User: The target is a YlbF family regulator from an Oscillospiraceae bacterium.

Target sequence: MEIMELARELGNMLKKTDVMKRAQAAEAAFQADSALQADISEYNAQQQAISSTEDEAFRTAIKERIDSLYDKIIGYPAYVEYLRANEEVSRLMNDVNEEINFAITGEHSSCGGNCSSCGGCH

Starting nanobody, numbered sequentially: QVQLVESGGGLVQAGGSLRLSCAASGRTLSDFAVGWFRQAPGKEREIVGAIGSTDDSTYYADSVRGRVTISRDYAQNTVYLQMNSLKPEDTAVYYCAAADRDFTYGHYRQIDFRYWGQGTQVTVSS

The two are predicted to dock like this:
């Protein structure tokens, strides 16, 4: 079995995990939340506006609105779940990478060089 | 609070190469996922690619895949965007951005990035 064929099969298996299914559901809910998407749309428009505005007073006002929108957006339940689901995807993918590295090297590298409790990163 | 400064922009001929730098002060970039975005005149800001904070995994948009590479220099507290085979369509202001957490294996949205640089102009002449 070719390396790229194995990689595709791994992807198909990952897609079936509860972690990836949660992430897919979180993405759908994120897109379906019209109030959240409206605030994100304005956030994006303000980021576009600040990049073309040279007046210091206008830039300051736009930045204050961007910061306010950011704070509001990160409080939406659909955005919080989107973030949490993606954190779990990151954790899963890190575990997969560690298993691949272990197969290549014969060693686990989970300590990353910053191991206060590990003692065995050397 | 982190401050981001892009550099390395300029005028380059089509087919040429350019390396952009994103230097940070205040905090180490190794704590952040770092994204590169670009905005052409009259267009929405779009992601070019990103590098994760945990394992330096990378994501590239389809429009630039195979022509760009993002890398991290921990000693210099800097992230690079190497762009090759540049096209006039690559003309834009390029921004680096940092996110407090990793976003892997999906689309990186502007809202996912907390801190932004001021941008550096890249112009590709035909």
């Amino acid at each position: 079995m070719e390396i790229m064929e194995l990689a595709r099969e791994l992807g198909n298996m990952l897609k079936k995990t509860d972690v990836m299914k949660r992430a897919q559901a979180a993405e759908a809910a994120f897109q379906a939340d019209s109030a959240l998407q409206a605030d994100i749309s304005e956030y994006n428009a303000q980021q576009q506006a600040i990049s073309s505005t040279e007046d210091e007073a206008f830039r300051t006002a736009i930045k204050e609105r961007i910061d306010s929108l950011y704070d509001k957006i990160i409080g939406y339940p659909a955005y919080v779940e989107y973030l949490r689901a993606n954190e779990e995807v990151s954790r899963l993918m890190n575990d997969v990478n560690e298993e691949i590295n272990f197969a290549i090297t014969g060693e686990h590298s989970s300590c990353g060089g910053n191991c206060s409790s590990c003692g065995g990163c050397h | 609070q982190v401050q981001l400064v892009e550099s390395g922009g300029g005028l380059v001929q089509a087919g040429g190469s350019l390396r952009l730098s994103c230097a940070a002060s205040g905090r180490t970039l190794s704590d952040f996922a770092v994204g590169w975005f670009r905005q052409a005149p009259g267009k929405e800001r779009e992601i070019v690619g990103a590098i994760g904070s945990t394992d330096d995994s990378t994501y590239y948009a389809d429009s630039v895949r195979g022509r760009v590479t993002i890398s991290r220099d921990y000693a210099q507290n800097t992230v690079y965007l190497q762009m090759n085979s540049l096209k006039p369509e690559d003309t834009a202001v390029y921004y680096c951005a940092a996110a407090d957490r990793d976003f892997t294996y999906g689309h990186y949205r502007q809202i996912d990035f907390r801190y932004w640089g001021q941008g550096t102009q890249v112009t590709v002449s035909s």

All structures and effects here come from comparing computed models of the complex, and none is measured. What does F113E do to the nanobody?

Reply: It is predicted to be strongly deleterious. F113, in the binder's CDR3 loop, only grazes target Y43, yet with glutamate there the nanobody cannot be placed reliably on the target. So slight a contact does not explain the loss, though the ring may help support the loop. The starting design remains the reference.

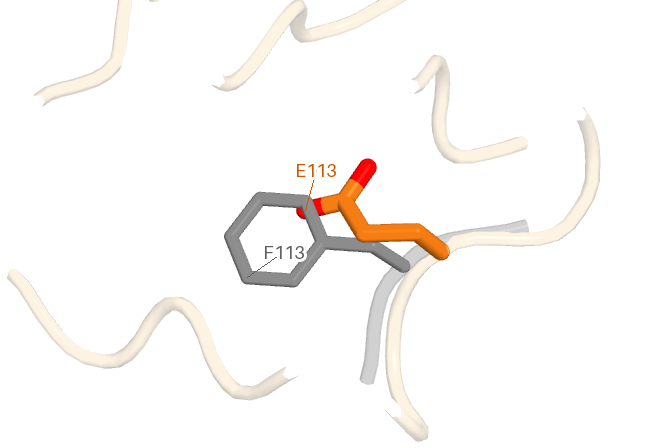
F113E, with no target residue near enough to draw; close-ups show the old side chain in gray, the new one in orange and any target residues in blue. These views use one predicted model apiece and draw its polar contacts as dashes; some don't hold up in repeat predictions, and the text doesn't count them.

User: What about I111Y in the same loop?

Reply: This variant is a far poorer predicted binder. Binder I111 nestles against target Y43, I73 and Y79, a hydrophobic patch on the helices, and the tyrosine variant has no dependable binding mode. A long, rigid ring with a polar tip probably fits this patch badly.

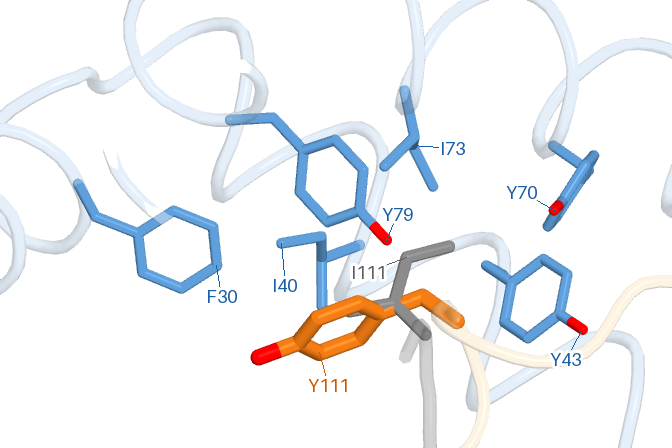
I111Y among target F30, I40, Y43, Y70, I73 and Y79.

User: How does R114I fare?

Reply: It is predicted to bind much more weakly. R114 in CDR3 forms a salt bridge with target D67 and lies against target Y70. With isoleucine, the placement of the nanobody becomes uncertain. A short, branched side chain cannot pair with an acid and may also fall short of the ring.

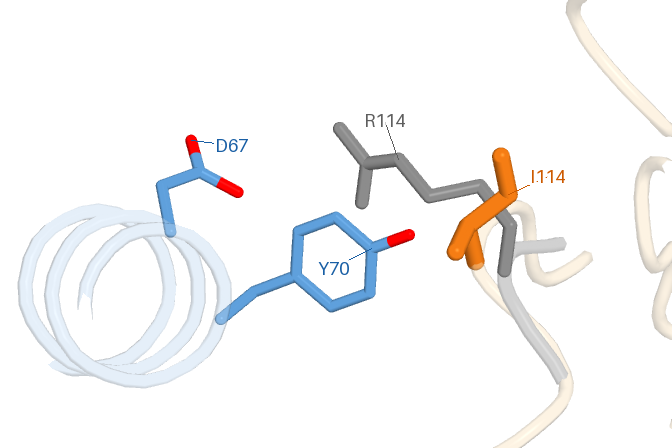
R114I beside target D67 and Y70.

User: And D112Y?

Reply: The predicted effect is negative. D112 in CDR3 hydrogen bonds to target Y79 and Y82 and rests against the latter. The variant yields no trustworthy arrangement to inspect, but tyrosine may be too long to present its polar group where those hydroxyls can use it.

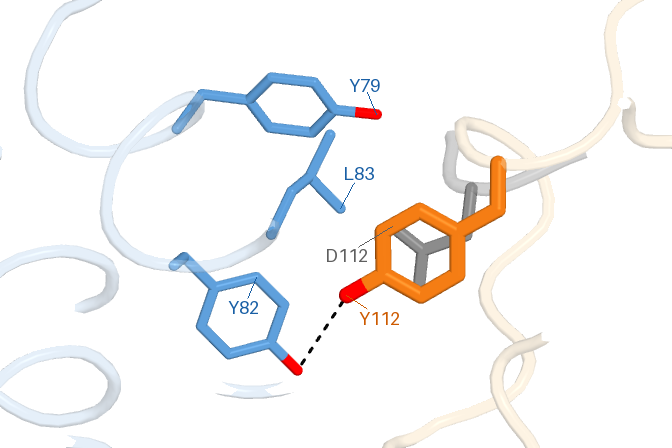
D112Y with target Y79, Y82 and L83.

User: What happens with R114Y?

Reply: The variant is a poorer predicted binder than the reference. It gives up the arginine that meets target D67 and Y70, and its position on the target is unresolved. The penalty is smaller than with isoleucine, perhaps because tyrosine keeps some of arginine's reach, flat surface and polarity.

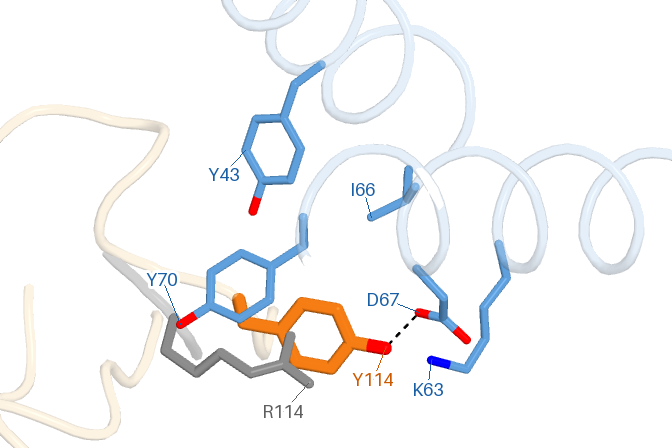
R114Y near target Y43, K63, I66, D67 and Y70.

User: What does Y105W do?

Reply: It is predicted to be neutral. Y105 in CDR3 lies against target V89 and M93. Tryptophan keeps both and adds target M20, while binder I111 picks up target Y70. The extra hydrophobic contact brings no clear advantage, so the starting design is still the reference.

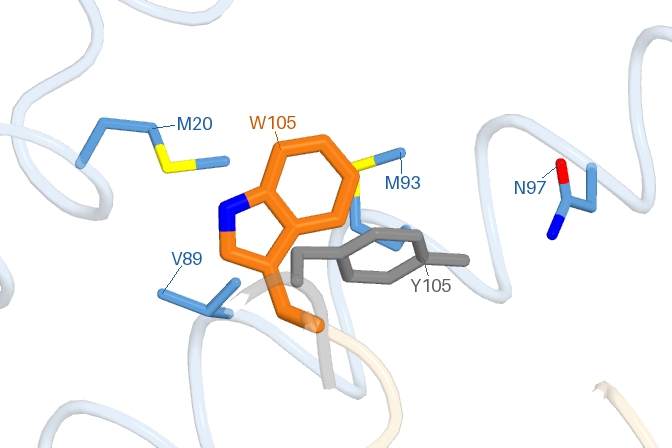
Y105W with target M20, V89, M93 and N97.

User: And Y105P at the same position?

Reply: Predicted binding is essentially unchanged. Proline loses the contacts with target V89 and M93 and makes no consistent new ones. Together with the tryptophan result, this suggests that the side chain at 105 contributes little in this design. The mutation is not kept.

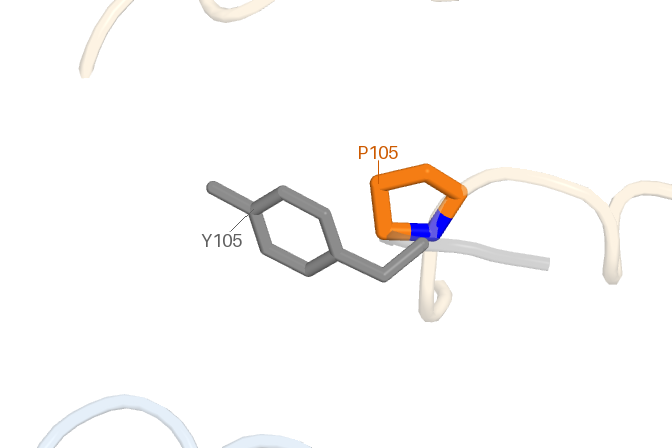
Y105P, with the old binder overlaid on the new pose and no target residue near enough to draw.

User: How about D112H?

Reply: This mutation is predicted to be beneficial. Histidine keeps aspartate's hydrogen bond and close contact with target Y82 but drops the bond to target Y79, so a negative charge appears unnecessary here. The contacts alone do not explain the gain. A compact polar ring may sit well against target Y82 and still bond to it, where the larger tyrosine would not fit. The D112H variant becomes the reference.

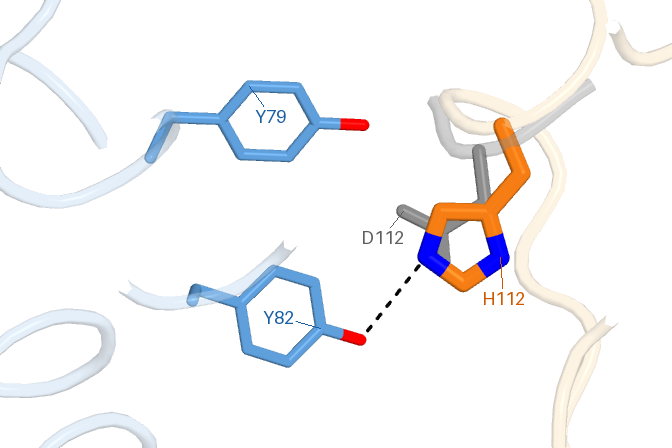
D112H beside target Y79 and Y82.

User: What does adding T54R do?

Reply: The predicted effect is neutral. T54, in the binder's CDR2, only brushes target G113 through S116 near the C terminus, and arginine instead reaches target C118. This stretch is rich in glycine and serine and may be too mobile to reward a contact. T54 stays.

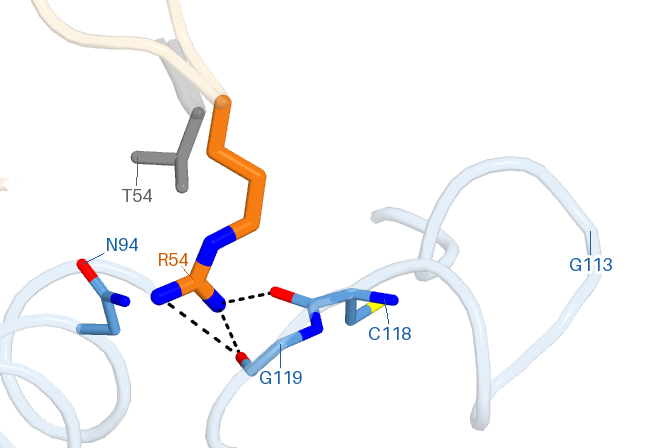
T54R with target N94, G113, C118 and G119.

User: What about R109L?

Reply: It is predicted to bind far more weakly. In the reference, R109 of CDR3 makes a salt bridge with target E27 and a hydrogen bond to target Y82. Leucine trades both for hydrophobic contact with target F30. Binder H112 also loses its bond to target Y82, while gaining contact with target Y79. The arginine seems to anchor a polar network that a greasy contact cannot replace.

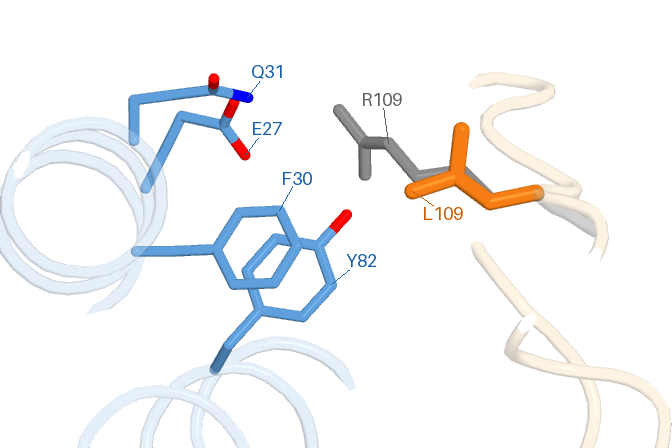
R109L among target E27, F30, Q31 and Y82.

User: How does S53Q compare?

Reply: It is neither a better nor a poorer predicted binder. S53 in CDR2 just skims target S116, and glutamine finds no lasting partner. Binder I111 gains contact with target Y79, without evident benefit. Position 53 looks peripheral, and the reference still carries only D112H.

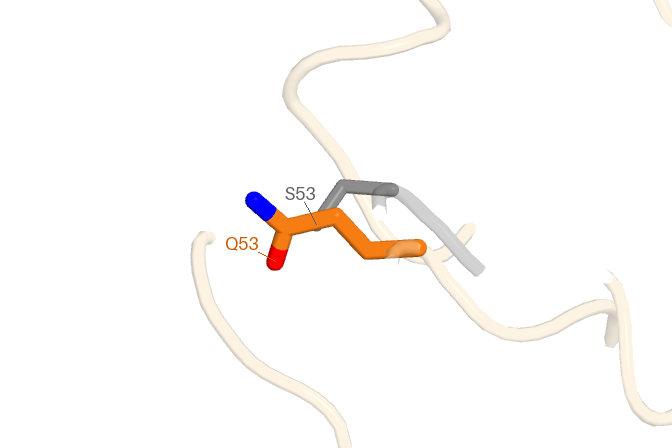
S53Q, with no target residue close enough to show.

User: And F113I?

Reply: The predicted effect is strongly negative. In this reference, binder F113 hydrogen bonds to target Y43 through its backbone, and with isoleucine no reliable complex emerges. Isoleucine has the same backbone groups, so the cause is probably indirect. Since both a charged and an aliphatic replacement fare badly, the aromatic ring may be what holds this part of CDR3 in shape.

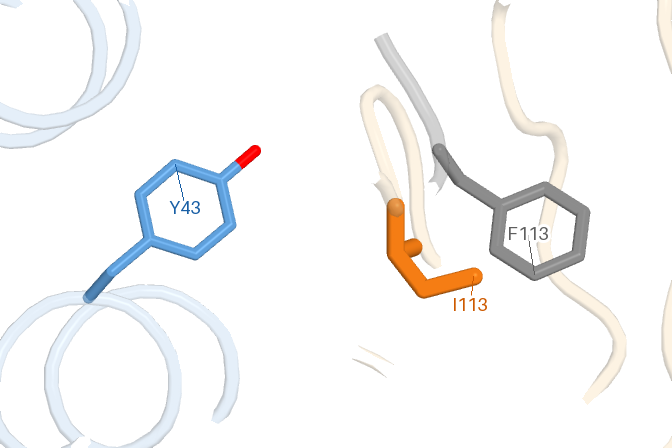
F113I beside target Y43.

User: What does F103Y do?

Reply: It is predicted to be neutral. Either ring at this CDR3 position lies against target L83 and N86. The added hydroxyl seems to be accommodated without finding a partner, and phenylalanine is retained.

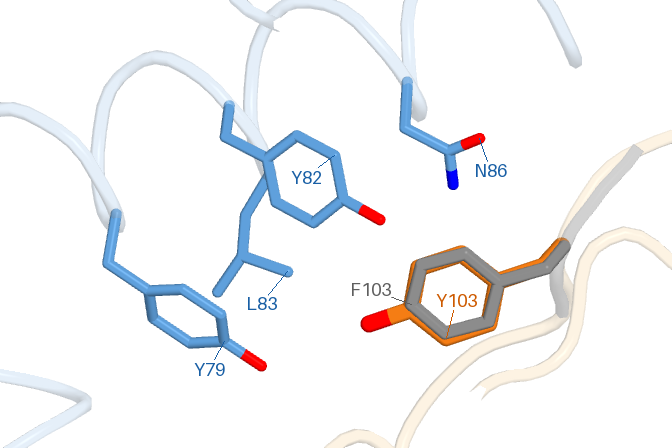
F103Y with target Y79, Y82, L83 and N86.

User: What about R101F?

Reply: This variant is predicted to bind more tightly. R101 in CDR3 touches target L83 and forms a salt bridge with target E87, and phenylalanine keeps only the leucine contact. Elsewhere, binder F103 gains contact with target Y82, the backbone of binder T104 bonds to target N86, and binder I111 meets target Y79. A hydrophobic ring plausibly suits the leucine and lets the loop settle closer, outweighing the lost salt bridge. R101F/D112H is now the reference.

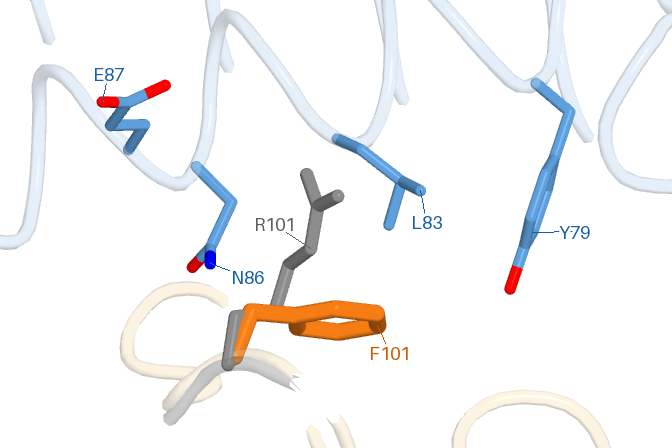
R101F near target Y79, L83, N86 and E87.

User: How does I111M fare on that background?

Reply: It is predicted to be deleterious. Methionine keeps target Y43 and Y79 but exchanges I73 for F30 and I40. Binder R114 gains a salt bridge with target D71, while binder Q39 loses contact with target Q48, binder R109 loses target F30, and binder T104 loses its backbone bond to target N86. The longer side chain seems to shift the whole interface, although its flexibility may make it less disruptive than tyrosine. I111 stays.

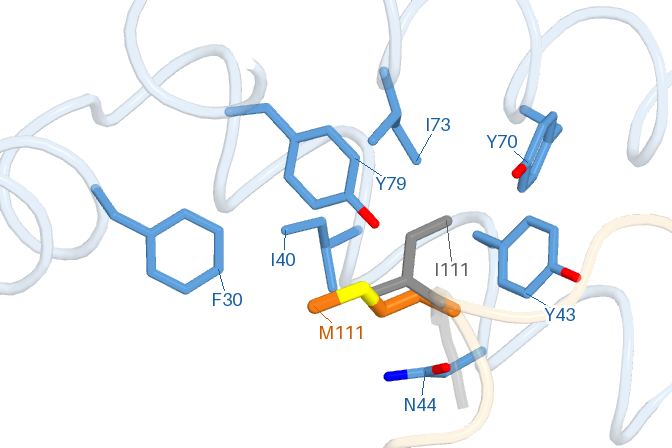
I111M among target F30, I40, Y43, N44, Y70, I73 and Y79.

User: And Y105T?

Reply: The result is a much poorer predicted binder. In the current reference, binder Y105 lies against target M20, A23, Q24 and V89, and its backbone bonds to target N86. With threonine, the binding mode is uncertain. Proline was tolerated earlier, so losing the ring is not a sufficient explanation. The tyrosine may matter more now that its contacts have changed, or threonine may distort the loop, and these variants cannot separate the two possibilities.

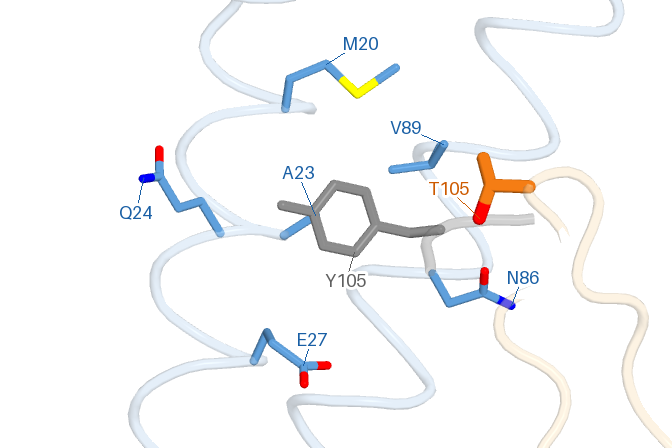
Y105T overlaid on the earlier design's pose, with target M20, A23, Q24, E27, N86 and V89.

User: What does F103V do?

Reply: Its predicted effect is negative. Binder F103 rests against target Y82 and N86, whereas valine scarcely reaches N86, and binder R109 loses contact with target F30. New hydrogen bonds, from binder framework residues R45 and Y95 to target S51 and from binder T104 to the backbone of target N86, do not compensate. Given that tyrosine was tolerated, this position probably needs the reach of an aromatic ring.

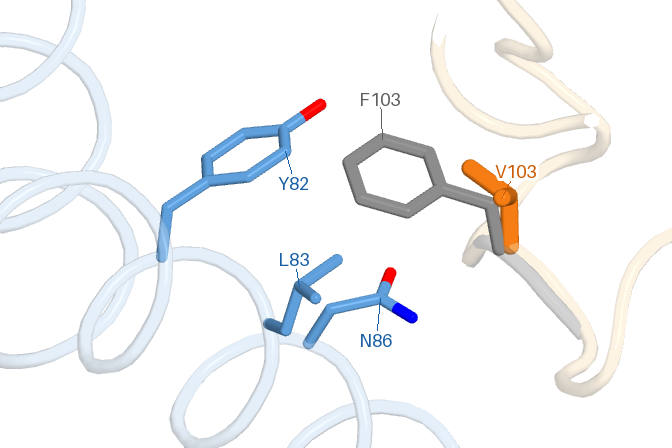
F103V with target Y82, L83 and N86.

User: Which design comes out best overall?

Reply: R101F/D112H, a far better predicted binder than the starting nanobody, although its modelled interface is only moderately confident.

Final sequence: QVQLVESGGGLVQAGGSLRLSCAASGRTLSDFAVGWFRQAPGKEREIVGAIGSTDDSTYYADSVRGRVTISRDYAQNTVYLQMNSLKPEDTAVYYCAAADFDFTYGHYRQIHFRYWGQGTQVTVSS

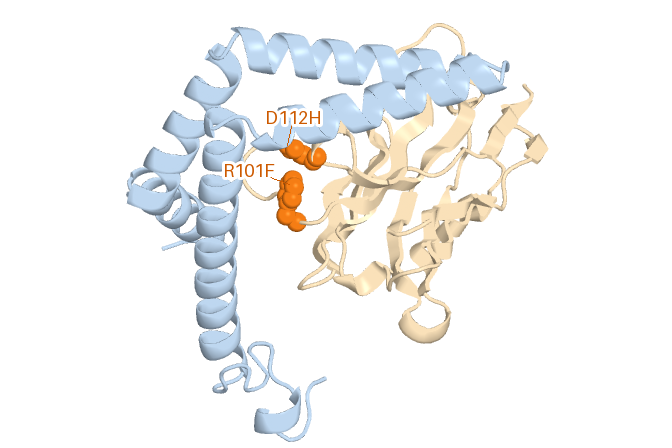
The whole final complex, with the target in pale blue, the binder in pale orange and the R101F/D112H side chains as orange spheres.

User: What does this target want from a binder?

Reply: The predictions favor an interface carried by CDR3 against the target's helices. They prefer phenylalanine at binder position 101 against target L83, an aromatic ring at 103 near target Y82 and N86, and a compact isoleucine at 111 among target Y43, I73 and Y79. On the polar side, they favor arginine at 109 for target E27 and Y82, and histidine at 112 for target Y82. They also favor keeping binder F113, probably for loop shape, and binder R114, although in the final model it lies against target Y70 without its original salt bridge.

In that model, the backbones of binder D102, T104 and Y105 bond to target N86. The binder's framework residues Q39, K43, R45, W116 and Q118 add hydrogen bonds along target Y43, Q47, Q48, S51 and R59, but no variant tests their importance.

The predictions disfavor removing the rings at binder positions 103 and 113, replacing the arginines at 109 and 114 with hydrophobic residues, lengthening the side chain at 111, and putting tyrosine at 112. Binder Y105 is safest kept once R101F/D112H is present, and the CDR2 mutations near the target's tail offer no predicted gain.